# Mutating a minibinder against FabG

FabG is the 3-oxoacyl-[acyl-carrier-protein] reductase of bacterial fatty acid synthesis. The sequence used here comes from Bacillales and may represent only part of the protein.

Target sequence: MKRLTNKIAIVTGASRVNGIGTAICRELAREGADIFFTHWSKYDRMMNYFIEDDSDWSQHLMKEIRSLGVRCESMELDLSQPDAQGKLLDEVHEKLGSPSILVNNATHSRARQIT

Starting minibinder, 84 residues: EEFDFDDWEVEGVVMVEGGKPEEVRRAAEELARRLGLPVPESFDPEVVVASARGDRALFAITIRDDDGNAFVLIIVLRRRRRRR

Predicted starting complex, target first:
């Protein structure tokens, strides 16, 4: 039995092929969670995460996640904007329902270990 | 000391229940041994990098659901290939 059946997970910052956000989406989906992920292609280009054309990446990831048997939606979202969290939660509620899990992956891509 | 996740890609993920800290620690230690990484002496889910050596690293993140269940994702990282 999958451990996250009937859960809805938000994963922020899932923009990289083989990145941490993408891997989290896959693993939570394997465990039965519906997935809502965010991406921000302008940020990725500014930070030089990709040199490929990644205009289709979000569609590719959604197809992969859906093939695991769960729902998956996404949005382009600039998390630095003051109303970004409200917009995110509204879209998640509209598309999938009440979120159960939040993975704030975008902050990990910029985090630094002190030790 | 800083660890830049932009230089790394995911090689694998293991999910364990985080309500049993000993199981989380055991899984992380086993993975570190298999990968030839230093065995972590302490494991804090708030720590961005649990162990690293050369082109491999372990990273852990705790997730919680709305019922209060905790799960730890232990993520194996490999250093990204450099662009030509």
């Amino acid at each position: 039995m999958k451990r996250l059946t009937n859960k809805i997970a938000i994963v922020t910052g899932a923009s990289r092929v083989n990145g941490i956000g993408t891997a989290i989406c896959r693993e939570l989906a394997r465990e039965g969670a519906d997935i809502f992920f965010t991406h921000w292609s302008k940020y990725d280009r500014m930070m030089n995460y990709f040199i490929e054309d990644d205009s289709d990446w979000s569609q590719h990831l959604m197809k992969e996640i859906r093939s695991l048997g769960v729902r998956c939606e996404s949005m382009e979202l600039d998390l630095s904007q003051p109303d970004a969290q409200g917009k995110l939660l509204d879209e998640v509620h509209e598309k999938l329902g009440s979120p159960s899990i939040l993975v704030n992956n975008a902050t990990h891509s910029r985090a630094r270990q002190i030790t | 000391e800083e660890f830049d996740f932009d230089d790394w890609e995911v090689e694998g993920v293991v999910m364990v229940e985080g309500g049993k800290p000993e199981e989380v620690r055991r899984a992380a230690e086993e993975l570190a041994r298999r990968l030839g990484l230093p065995v972590p002496e302490s494991f804090d889910p708030e720590v961005v990098v649990a162990s690293a050596r050369g082109d491999r690293a372990l990273f852990a993140i705790t997730i919680r659901d709305d019922d209060g269940n905790a799960f730890v994702l232990i993520i194996v990282l490999r250093r990204r290939r450099r662009r030509r």

The target site includes a helix bearing Ile20, Ala23, Ile24 and Glu27, and strands bearing Lys7 and Ile101. Loops contribute Arg3, Leu4, Arg16, Asn18 and His108, and a further strand runs from Arg110 to Ile114.

All structures and effects on binding described here come from computation, and none was measured. Each mutant is compared with the parent sequence, meaning the best design so far, and its mutations are carried forward only if it ranks better.

## 1. V13K and F59T

Binder Val13 rests against target Glu27, and binder Phe59 against target Ile20 and His108. The mutant ranks worse. It cannot be placed reliably on the target, so its contacts are unknown. Threonine may cover Ile20 poorly, but either mutation could be responsible.

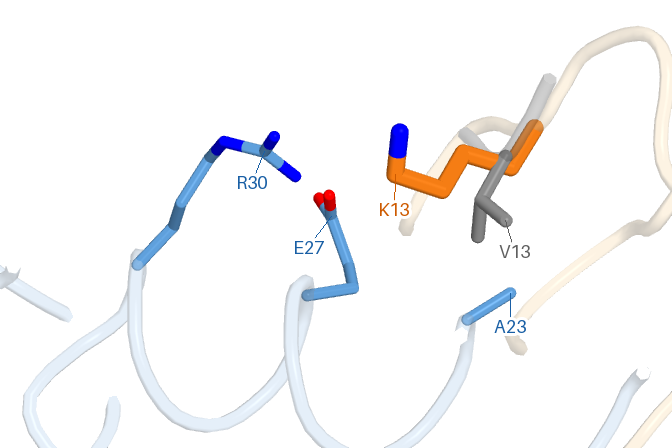
V13K overlaid on the parent pose near target Ala23, Glu27 and Arg30, with the old side chain gray, the new orange and target residues blue. Throughout, dashed lines are the polar contacts of just the one model drawn; the text follows the consensus of the predictions, so the two can differ.

## 2. F5A and I63P

Phe5, in a binder loop, touches target Ile20, His108 and Ser109, while Ile63, in the fourth strand, meets target Ile101. This pair ranks far worse and yields no dependable binding geometry. Alanine removes a ring, and proline, lacking a backbone NH, may disrupt the strand.

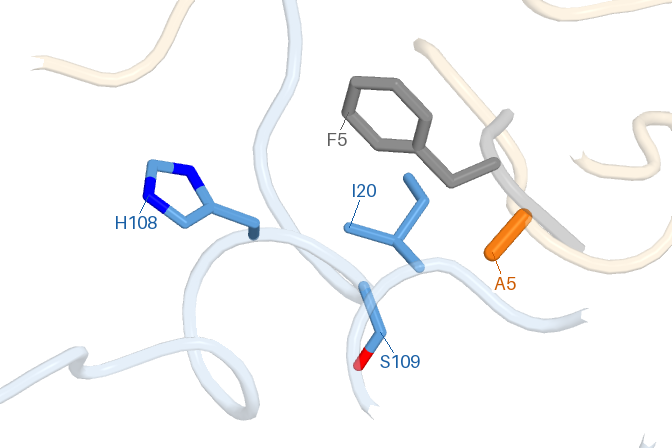
F5A overlaid on the parent pose, with target Ile20, His108 and Ser109.

## 3. V48N and A52V

Binder loop residue Val48 grazes target Ala111, and Ala52, in the binder's third strand, has no steady partner. The mutant ranks better and becomes the parent sequence. Asn48 hydrogen-bonds to target His108, while Val52 still lacks a steady contact. An amide may suit this polar spot, although valine's preference for strands could also help.

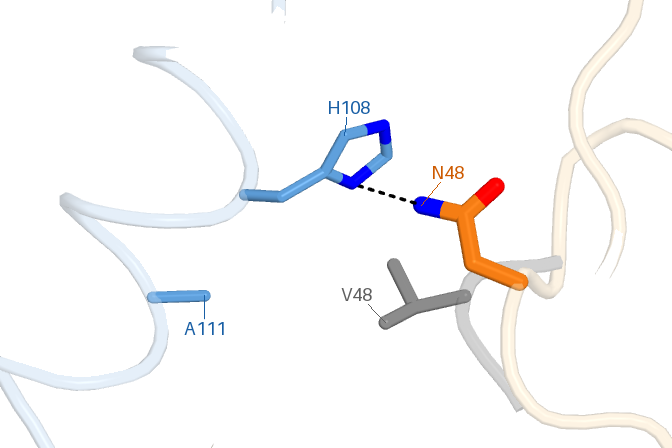
V48N beside target His108 and Ala111.

## 4. F5Y, D66N and F71K

Binder Phe5 touches target Ile20 and His108. Binder Asp66 forms a salt bridge with target Lys7 and a backbone bond with Ser100, and binder Phe71 lies against target Arg3 and Leu4. Together, the mutations rank far worse, leaving the binder's placement uncertain. Removing an acid and adding lysine plausibly clashes with this positively charged region.

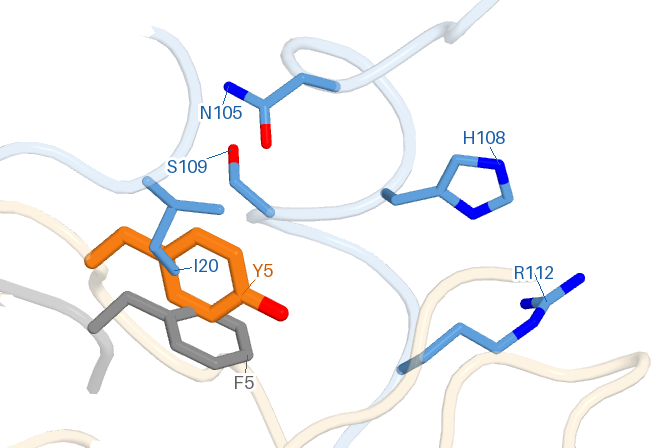
F5Y among target Ile20, Asn105, His108, Ser109 and Arg112.

## 5. F3D and V10Y

Binder Phe3 brushes target Arg112. Val10, in the binder's second strand, bonds to the backbone of target Asn18 and touches Ile20 and Ala23. The result ranks worse. Asp3 only grazes target Arg110, while Tyr10 gains a hydrogen bond to target Arg26 but leaves Ile20. The added polar contact may not repay the lost hydrophobic packing.

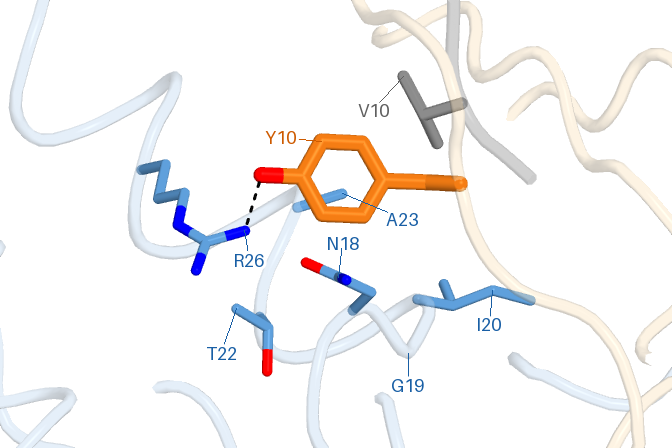
V10Y with target Asn18, Ile20, Ala23 and Arg26.

## 6. D65E and F71L

Binder Asp65, in the fourth strand, pairs with target Lys7 and touches Ile101, while binder Phe71 covers target Arg3 and Leu4. The mutant ranks far worse, and no trustworthy complex emerges. Charge and hydrophobic character are preserved, which suggests that length or shape matters at one or both positions.

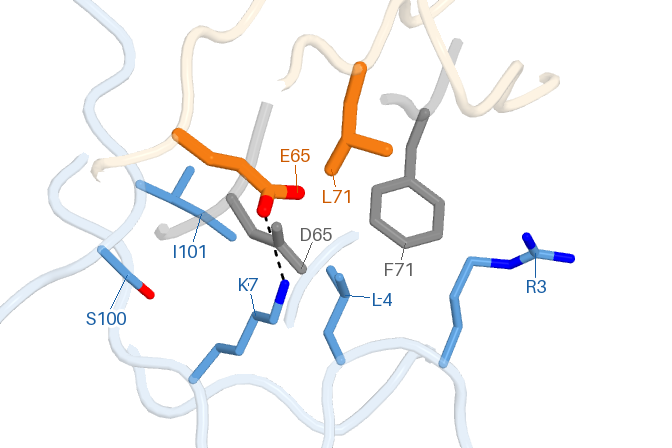
D65E and F71L near target Arg3, Leu4, Lys7, Ser100 and Ile101.

## 7. V10L and V16I

In the binder's second strand, Val10 contacts target Asn18, Ile20 and Ala23, and Val16 skims target Arg3. Enlarging both ranks far worse. Leu10 keeps only Ala23, losing the backbone bond to Asn18, while Ile16 still skims Arg3. As with tyrosine, a larger residue seems to fit position 10 poorly.

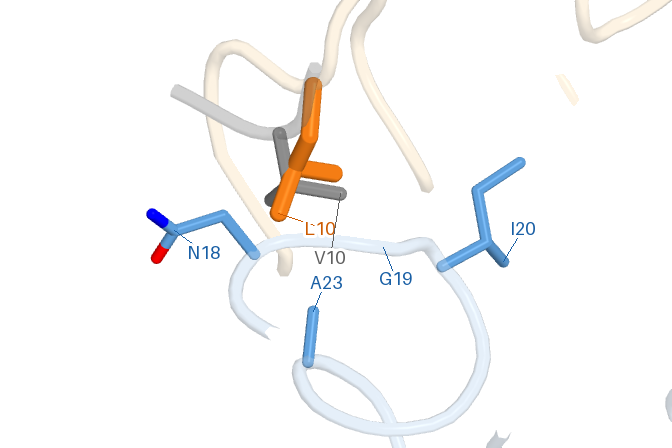
V10L beside target Asn18, Gly19, Ile20 and Ala23.

## 8. I61M and R81P

Binder Ile61, in the fourth strand, touches target Ile24 and His108, and binder loop residue Arg81 has no lasting contact. The ranking is about the same. Met61 keeps both partners and Pro81 gains none, consistent with one hydrophobic side chain standing in for another.

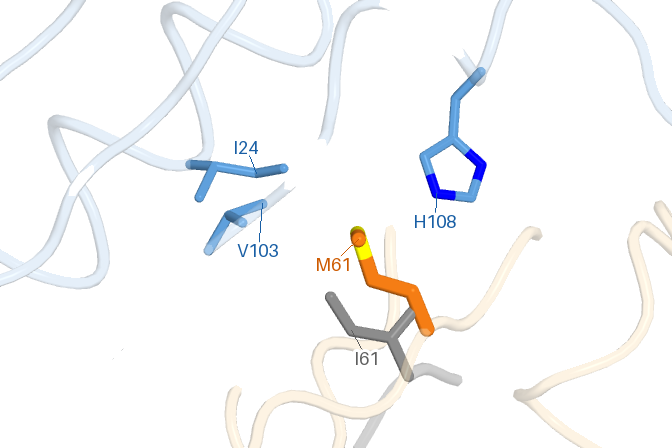
I61M with target Ile24, Val103 and His108.

## 9. E9D and I61M

Binder Glu9, in the second strand, scarcely reaches target Asn18, while binder Ile61 meets target Ile24 and His108. This combination ranks better, and both mutations are kept. Asp9 forms a salt bridge with target Arg16 and rests against Asn18, and Met61 retains Ile24. The backbones of binder Phe5 and Trp8 also bond to Arg16. Since I61M made little difference alongside R81P, the shorter acid is the likelier contributor, perhaps by holding Arg16 near the binder backbone.

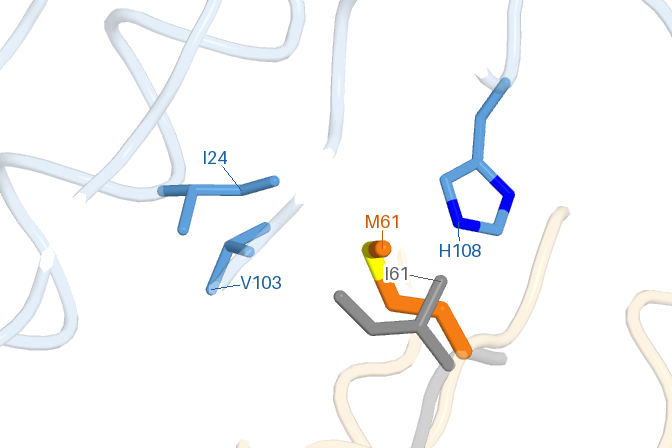
I61M near target Ile24, Val103 and His108.

## 10. D66T and L77T

Binder loop residue Asp66 engages target Lys7 and Ser100, and Leu77, in the fifth strand, touches target Ile20. With threonine at both positions, the design ranks worse. Thr66 keeps the Ser100 backbone bond but loses the salt bridge, and Thr77 makes no steady contact. Lost charge pairing, shorter hydrophobic reach or both could explain this.

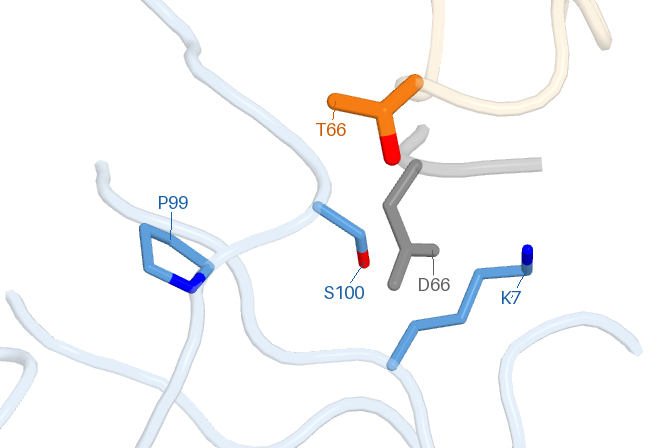
D66T beside target Lys7, Pro99 and Ser100.

## 11. D4N, V16A and E17D

Binder Asp4 brushes target Ser109 and Arg110. Binder Val16 grazes target Arg3, which binder Glu17 contacts more fully. The mutant ranks about level with the parent sequence. All three new residues touch the target only lightly, and binder Asn48 loses its hydrogen bond, while binder Met15 and Phe71 gain packing. The mutated positions appear peripheral.

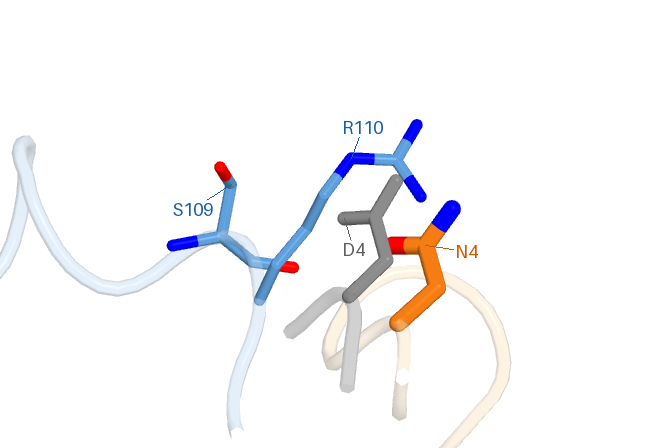
D4N with target Ser109 and Arg110.

## 12. V13I, S51Y and R83P

Binder Val13 touches target Glu27, binder Ser51 just reaches target Ile114, and binder Arg83 has no steady partner. The trio ranks better and becomes the parent sequence. Ile13 spans target Ala23, Ile24 and Glu27, Tyr51 lies against Ile114, and Pro83 stays unengaged. Binder Met15 gains a backbone hydrogen bond to Glu27 and binder Val49 meets target Arg112, although binder Asn48 loses its bond. Fuller coverage of the target's helix and terminal strand probably helps, but the contributions cannot be separated.

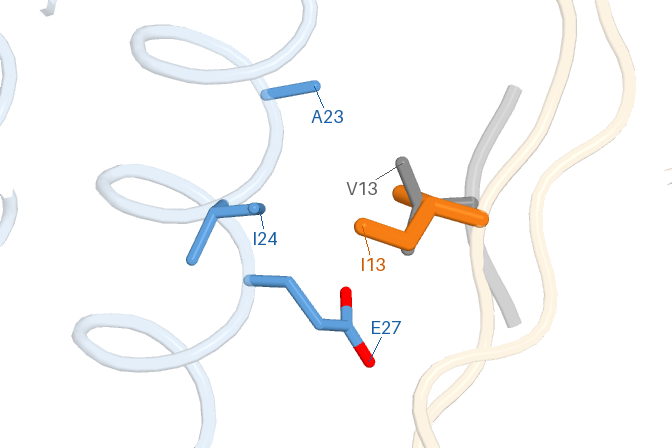
V13I against target Ala23, Ile24 and Glu27.

## 13. D4N and M15L

Binder Asp4 now lacks a steady contact. Binder Met15 touches target Arg3, Leu4 and Glu31, with backbone hydrogen bonds to Arg3 and Glu27. The ranking hardly moves. Asn4 grazes target His108, and Leu15 gives up Arg3 but reaches target Leu28, apparently an even trade.

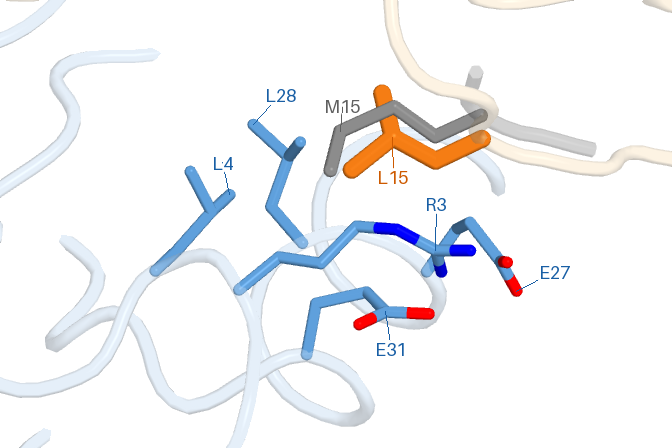
M15L among target Arg3, Leu4, Glu27, Leu28 and Glu31.

## 14. I13S, V52Q and D65W

Binder Ile13 covers the target helix, binder Val52 now touches target Gln113 and bonds to the Ile114 backbone, and binder Asp65 pairs with target Lys7. This mutant ranks far worse. Ser13 hydrogen-bonds to target Glu27 but abandons Ala23 and Ile24. Gln52 bonds to Gln113 but loses the backbone pairing, and Trp65 reaches target Leu4 but cannot form the salt bridge. The new contacts seem poor substitutes for the old.

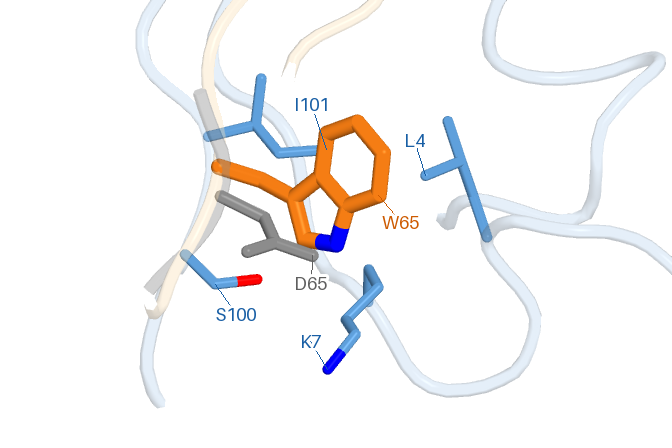
D65W with target Leu4, Lys7, Ser100 and Ile101.

## 15. F5I, Y51N and V52T

Binder Phe5 contacts target Arg16, Ile20, His108 and Ser109, while binder Tyr51 and Val52 hold target Ile114. The design ranks worse. Ile5 keeps Ile20 and His108, but Asn51 only brushes Ile114, Thr52 disengages, and binder Ala50 loses its backbone bond to target Arg112. The polar replacements may loosen the pairing between binder and target strands.

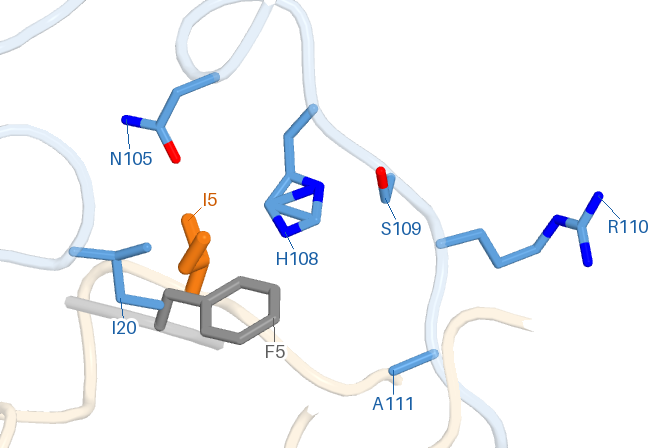
F5I near target Ile20, Asn105, His108 and Ser109.

## 16. F3Y and V52M

Phe3, in the binder's first strand, now rests on target Ala111, and binder Val52 adjoins target Gln113 and Ile114. Changing both ranks worse. Neither new residue holds a steady contact. Methionine lacks valine's strand-favoring branch near the backbone, which may matter, though tyrosine's added hydroxyl could also be at fault.

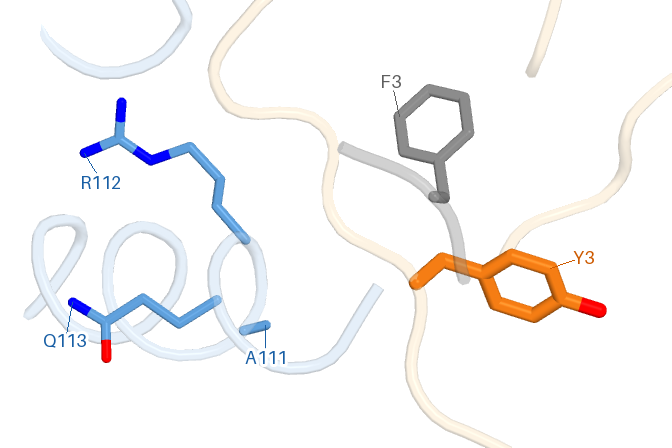
F3Y beside target Ala111, Arg112 and Gln113.

## 17. D4N and F5P

Binder Asp4 has no stable partner, whereas binder Phe5 touches target Ile20, His108 and Ser109 and bonds through its backbone to Arg16. The mutant ranks about the same. Asn4 remains free, and Pro5 keeps the backbone bond but loses the packing. Binder Phe3 now touches Ile20, possibly compensating for the missing ring.

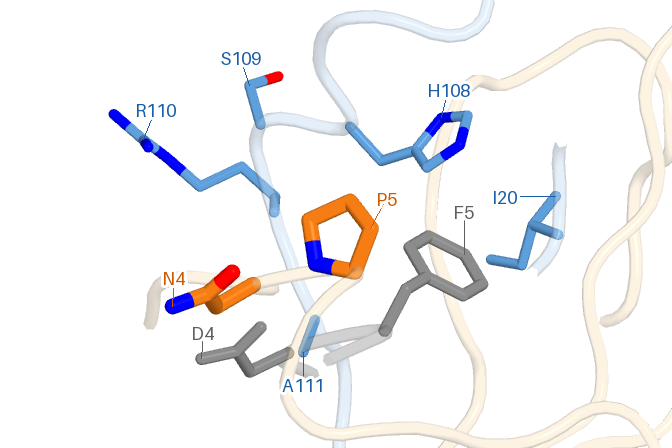
F5P and D4N with target Ile20, His108, Ser109, Arg110 and Ala111.

## 18. E1D, E17A and L73Q

Binder Glu1 touches target Gln113, binder Glu17 grazes target Arg3, and Leu73, in the binder's fifth strand, sits against target Ile24. The combination ranks worse. Asp1 makes a backbone bond with Gln113 and Ala17 meets Arg3, but Gln73 leaves Ile24, and binder Met15 loses target Arg3 and Leu4. A polar amide on a hydrophobic surface is a plausible cause.

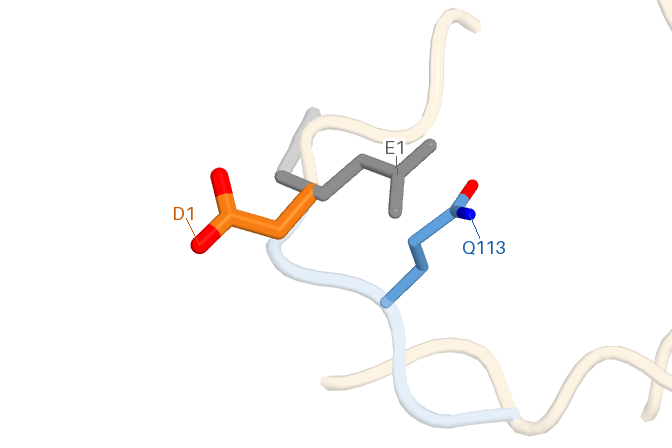
E1D beside target Gln113.

## What the target wants

The best design is mutant 12, which ranks far better than the start and has a confidently predicted interface. It carries E9D, V13I, V48N, S51Y, A52V, I61M and R83P.

Final sequence: EEFDFDDWDVEGIVMVEGGKPEEVRRAAEELARRLGLPVPESFDPEVNVAYVRGDRALFAMTIRDDDGNAFVLIIVLRRRRRPR

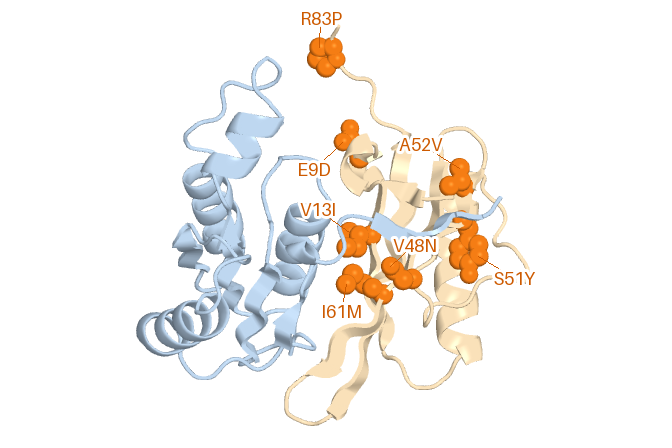
The final complex, with the target pale blue, the binder pale orange and side chains that differ from the start as orange spheres.

The predictions favor hydrophobic cover for target Ile20, Ala23 and Ile24, supplied by a compact binder Val10 together with Ile13, Leu73 and Leu77. Binder Met15 and Phe71 cover target Leu4, and binder Ile63 meets target Ile101. Short acids suit the target's basic residues, with binder Asp9 facing Arg16 and binder Asp65, Asp66 and Asp67 facing Lys7. Along target Arg112 to Ile114, the models favor backbone pairing, accompanied by the binder's aromatic Tyr51 and branched Val52.

Because every mutant combines mutations, these preferences remain inferences. The binder appears to tolerate asparagine at 4, proline at 5 and leucine at 15. The predictions argue against enlarging position 10, putting proline at 63, replacing the aspartates at 65 and 66, or placing polar side chains at the hydrophobic positions 13, 52, 59, 71, 73 and 77.